# Reading a nanobody interface through its mutations

The starting design is a nanobody modelled against a Cro/C1-type helix-turn-helix DNA-binding domain-containing protein from Bacillota.

Target sequence: MVNTRKIRARIVELGLTYEMISGEMKIAKPTISQKINNVRPMRLDEAQKLVQILQIDKKEYAEYFFV

Starting nanobody: EVQLVESGGGLVQPGGSLRLSCAASGFTIGDYAMYWVRQAPGKGLEWVATILAKSGRIYYVDSVKGRFTISRDNAKKSLYLQMNSLRAEDTAVYYCARRIPGSYSAYIDDPEFFYRGQGTLVTVSS

All structures and outcomes here come from prediction rather than measurement, and real binding may differ. Residues are numbered sequentially along each chain, not by an antibody scheme.

The nanobody's framework residue W47 and CDR2 residues T50 and Y59 gather around target M20, while its A33, Y35 and L52 meet target G15. CDR3 reaches from target A9 and V12 across to Y18 and E19. Each step below mutates the best design so far, called the baseline, and is compared with it.

## 1. What does R99Y do in CDR3?

Result: R99Y is predicted to diminish binding. The binder's arginine rests against target V12, whereas the tyrosine variant cannot be placed reliably, leaving the structural cause open. The starting design remains the baseline.

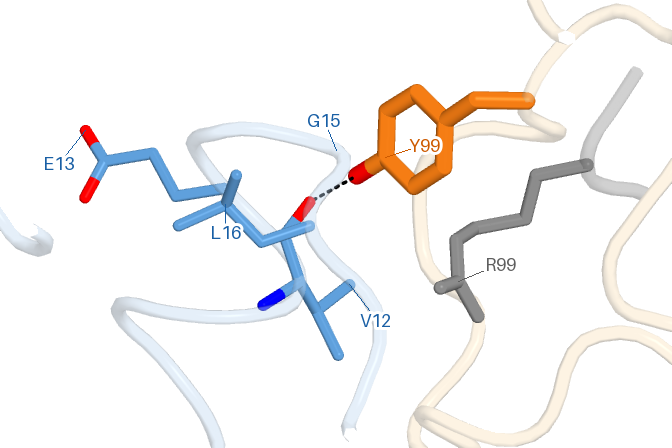
R99Y near target V12, E13, G15 and L16, with the old side chain in gray, the new one in orange and target residues in blue. Each close-up shows one of several predicted models, with close polar atoms joined by dashes; the discussion ignores those that don't recur across predictions.

## 2. How does A106L fare?

Result: A106L is predicted to boost binding greatly and becomes the baseline. Alanine touches only target Y18, with which it shares a backbone hydrogen bond. Leucine keeps both interactions and extends to target R8 and I11, probably filling hydrophobic space that a methyl group leaves empty.

Elsewhere, binder Y35 gains contact with target M20, binder F113 replaces I108 against target T17, and binder Y107 loses its hydrogen bond to target S33.

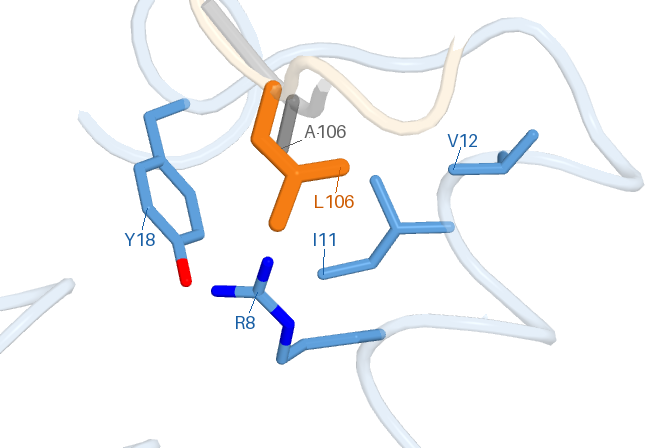
A106L with target R8, I11, V12 and Y18.

## 3. What happens when A33S adds a hydroxyl?

Result: This CDR1 mutation is predicted to be neutral and is not kept. Alanine sits against target G15, while serine only grazes L14 and G15. Binder Y107 picks up contacts with target K29 and S33, which may offset the looser fit.

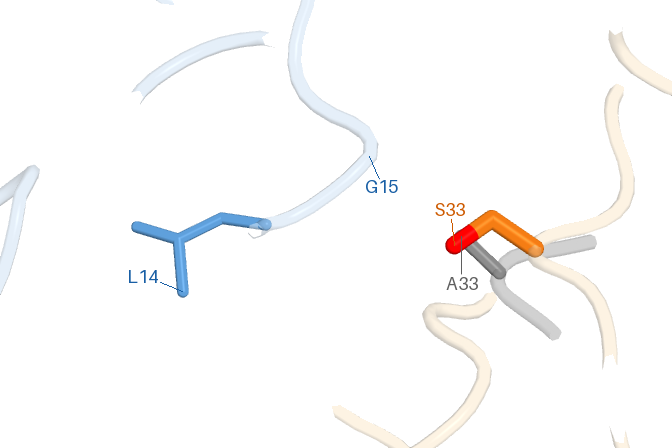
A33S beside target L14 and G15.

## 4. What comes of Y104R + Y107S?

Result: The pair comes out about level in the prediction, so the baseline stands. Binder Y104 only skims target R8 and V12, while R104 makes a backbone hydrogen bond to R8. Serine at 107 trades the ring's contact with target Y18 for hydrogen bonds to E19 and K29.

Binder D109 also gains a salt bridge with target K29, and binder Y35 leaves target M20. These gains and losses may cancel.

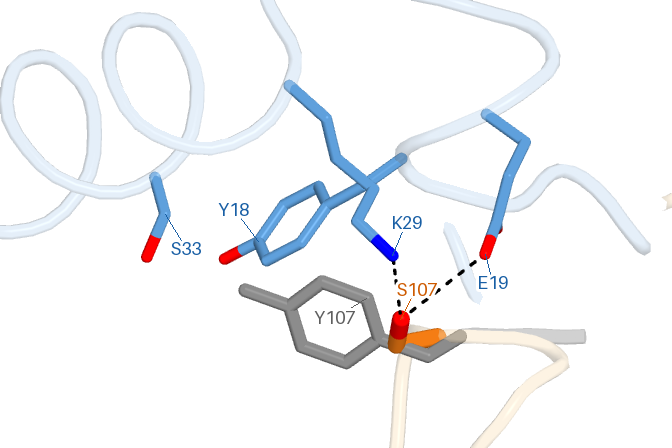
Y107S with target Y18, E19, K29 and S33.

## 5. How does a positive charge from Y107K sit?

Result: Y107K is disfavored by the calculation and set aside. Tyrosine lies against target Y18, but lysine scarcely reaches Y18 or the acidic E19. Binder Y104 gains a backbone hydrogen bond to target R8, while binder Y35 again loses target M20. A flexible chain seems a poor substitute for the ring's broad surface.

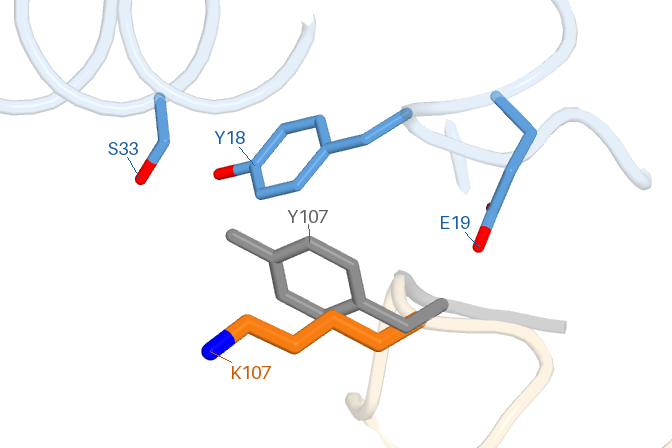
Y107K near target Y18, E19 and S33.

## 6. What about Y107K + I108R together?

Result: The combination is expected to reduce affinity sharply and is dropped. In the baseline, binder Y107 meets target Y18, and binder I108 holds target E19 through close contact and a backbone hydrogen bond. The variant's placement is too uncertain to say what replaces these interactions.

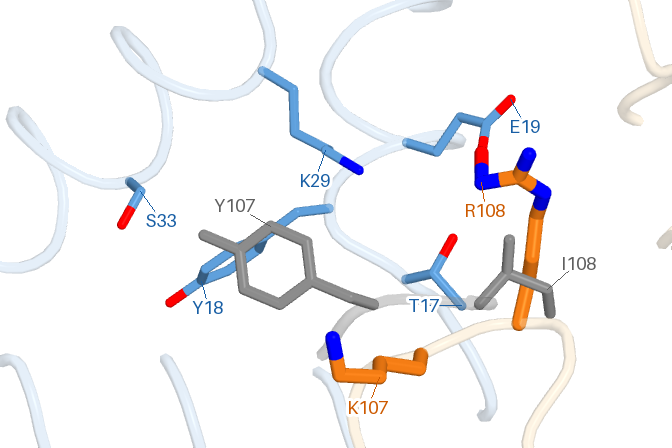
Y107K + I108R with target T17, Y18, E19, K29 and S33.

## 7. How does A33Y affect the fit?

Result: A33Y comes out far behind in the prediction, so alanine stays. Its methyl group lies against target G15, where the lack of a side chain allows a close approach. Since serine is tolerated, tyrosine may simply be too large, though there is no dependable structure to confirm a clash.

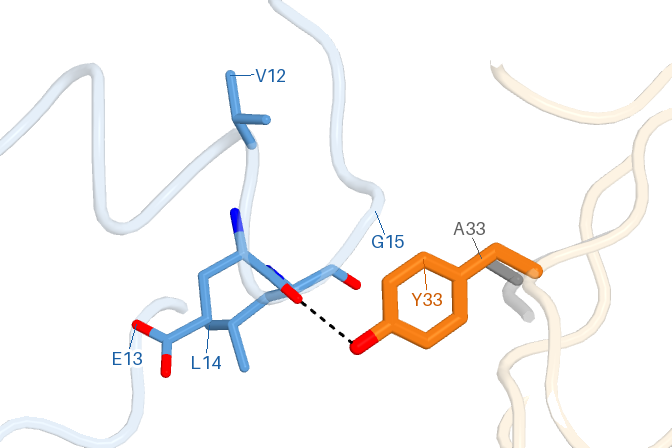
A33Y near target V12, E13, L14 and G15.

## 8. What does I108R do alone?

Result: I108R is predicted to be strongly deleterious even without Y107K, and the baseline holds. Arginine might look like a natural partner for target E19, but isoleucine already engages that residue through packing and a backbone hydrogen bond. A long, charged chain may upset this arrangement, although its position cannot be modelled with confidence.

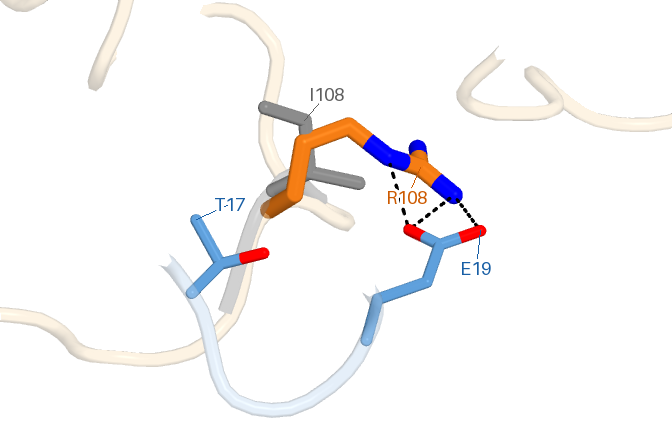
I108R beside target T17 and E19.

## 9. What follows when F113G removes a ring?

Result: F113G is expected to enhance affinity and joins A106L in the baseline. The CDR3 phenylalanine touches target T17, while glycine has no consistent target contact. Binder R99, however, gains a hydrogen bond to the backbone of target L16. Removing the ring may let the loop settle differently, making the benefit indirect.

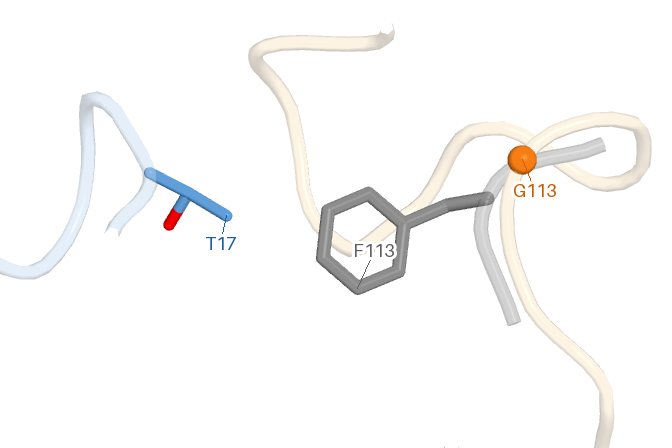
F113G beside target T17.

## 10. How does D109H compare?

Result: The calculation disfavors D109H, and aspartate is retained. Binder D109 sits close to target E19, pairing like charges. Histidine removes that apparent repulsion but makes only glancing contact with E19. The contacts do not explain the setback.

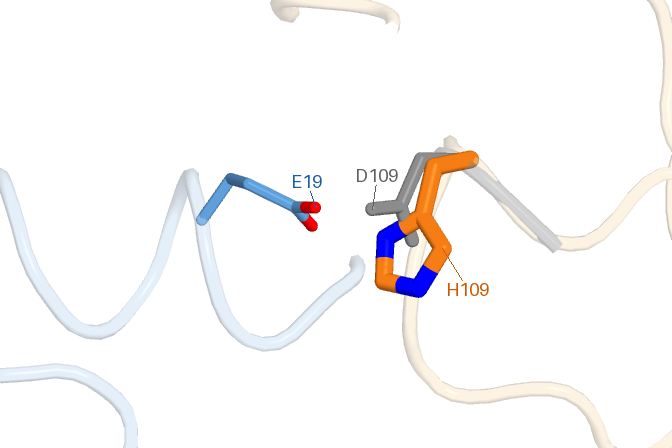
D109H beside target E19.

## 11. What does Y107S do by itself?

Result: On its own, Y107S is predicted to diminish binding, so tyrosine remains. Serine hydrogen-bonds to target K29 but gives up target Y18, and binder Y35 loses target M20. The polar contact apparently cannot repay the lost packing. Y104R may have compensated in step 4, though that baseline was different.

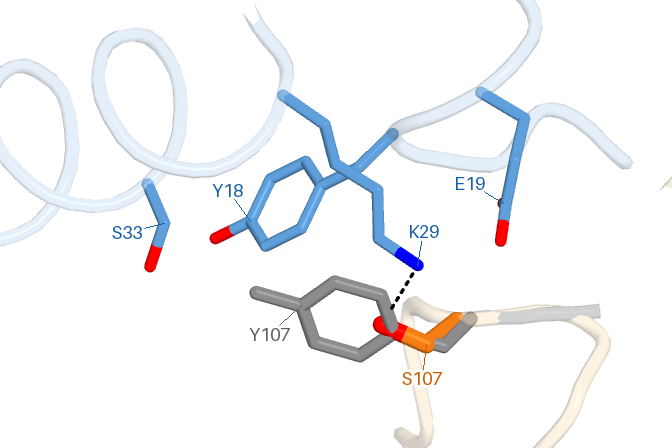
Y107S near target Y18, E19, K29 and S33.

## 12. What is the effect of L52A in CDR2?

Result: L52A comes out behind in the prediction and is not carried forward. Leucine covers target G15 and L16, whereas alanine merely brushes L14. The shorter side chain probably leaves that patch less well buried.

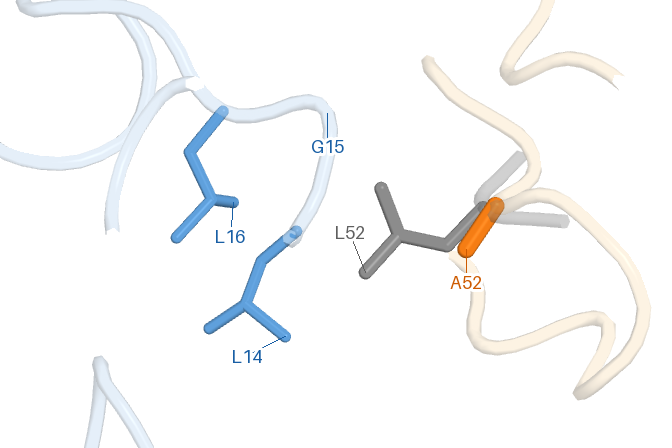
L52A with target L14, G15 and L16.

## 13. How does the larger side chain of L106W fare?

Result: L106W is predicted to be highly deleterious, and leucine stays. Tryptophan preserves leucine's contacts with target R8, I11 and Y18, adding contact with V12 and a hydrogen bond to the R8 backbone. These interactions do not account for the drop. The bulky ring may be hard to accommodate without strain.

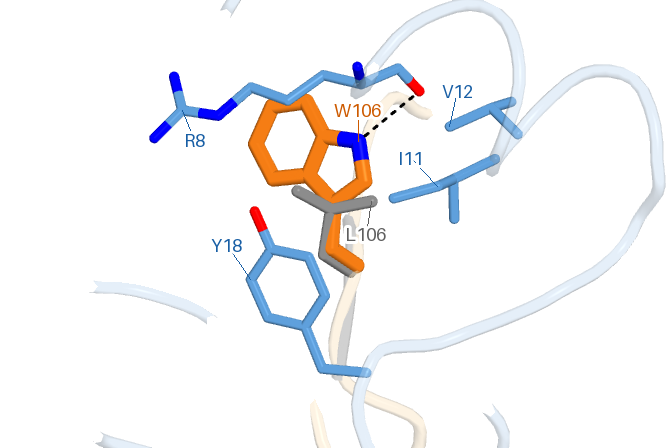
L106W with target R8, I11, V12 and Y18.

## 14. What does I58L + Y104R change?

Result: The pair is favored by the calculation, and both mutations enter the baseline. Neither isoleucine nor leucine at CDR2 position 58 makes lasting contact with the target. At binder position 104, tyrosine lies against target V12 in the outgoing baseline, while arginine lies against A9. Binder A33 also loses its contact with target G15.

These shifts offer no clear explanation, and neither mutation is tested alone, so the credit belongs to the pair.

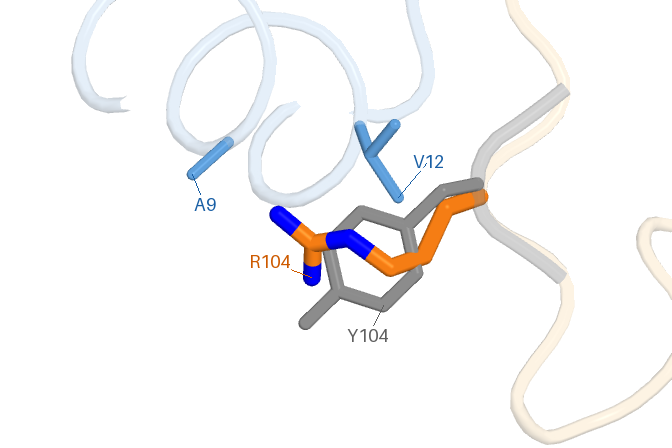
Y104R near target A9 and V12.

## 15. What happens with L106R + Y107R?

Result: These mutations are expected to reduce affinity substantially, and neither is kept. Binder R106 retains leucine's contacts and adds a hydrogen bond to target Y18, but brings a positive charge close to target R8. Binder R107 only skirts target Y18 and E19, where tyrosine rested against Y18 and K29. Binder Y35 loses target M20 too. Repulsion and lost packing could both contribute.

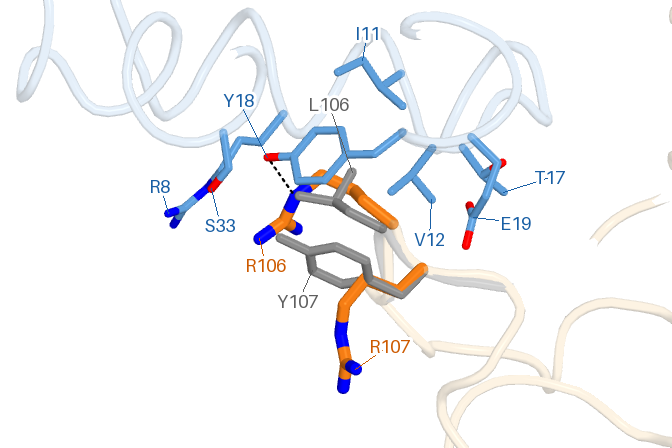
L106R + Y107R among target residues including R8, I11, Y18 and E19.

## 16. How does the hydrophobic swap R99I turn out?

Result: R99I is strongly disfavored by the calculation, leaving the baseline unchanged. Arginine contacts target V12 and hydrogen-bonds to the L16 backbone. Isoleucine hardly reaches V12, its side chain cannot form that bond, and binder L52 loses target G15. With tyrosine also disfavored, this position seems to suit arginine's flexible reach and polar tip.

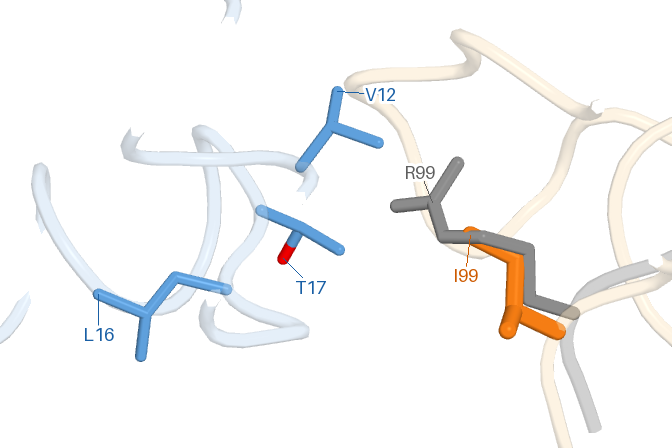
R99I with target V12, L16 and T17.

## What does this target want from a binder?

The best design carries I58L + Y104R + A106L + F113G. It comes out far ahead of the start in the prediction, with a confidently modelled interface.

Final nanobody: EVQLVESGGGLVQPGGSLRLSCAASGFTIGDYAMYWVRQAPGKGLEWVATILAKSGRLYYVDSVKGRFTISRDNAKKSLYLQMNSLRAEDTAVYYCARRIPGSRSLYIDDPEGFYRGQGTLVTVSS

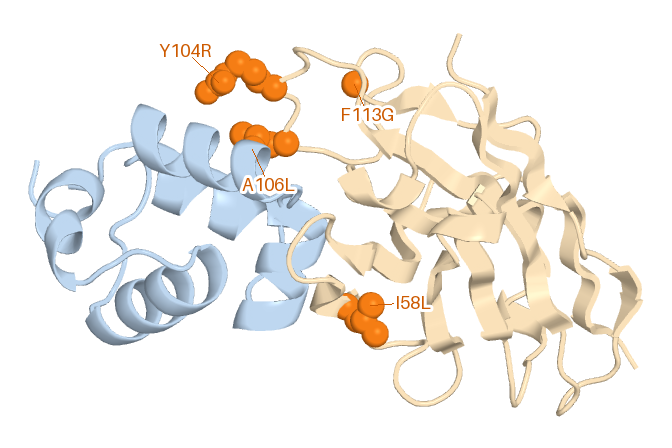
The final complex, with the target in pale blue, the binder in pale orange and side chains that differ from the start as orange spheres.

The predictions favor a medium-sized hydrophobic side chain at binder position 106, where leucine fits against target R8, I11 and Y18. Beside it, they prefer aromatic Y107 against target Y18 and K29, and branched I108 against target E19, with backbone hydrogen bonds securing this stretch of CDR3. Arginine is preferred at binder position 99, spanning target V12 and the L16 backbone. Glycine at binder position 113 is also favored, as are L58 and R104 together.

Outside CDR3, the calculations favor a small residue at binder position 33 and leucine at 52, over target G15 and L16. Binder Y35, W47, T50 and Y59 surround target M20, and binder D62 forms a salt bridge with target K26, although no step tests these positions.

The predictions argue against a bulky ring at binder position 33 or 106, trimming L52, and replacing R99 or Y107. They also discourage putting positive charge at 107 or 108, or swapping D109 for histidine, merely because target E19 is nearby. On this surface, a well-fitted side chain appears to count for more than simple charge matching.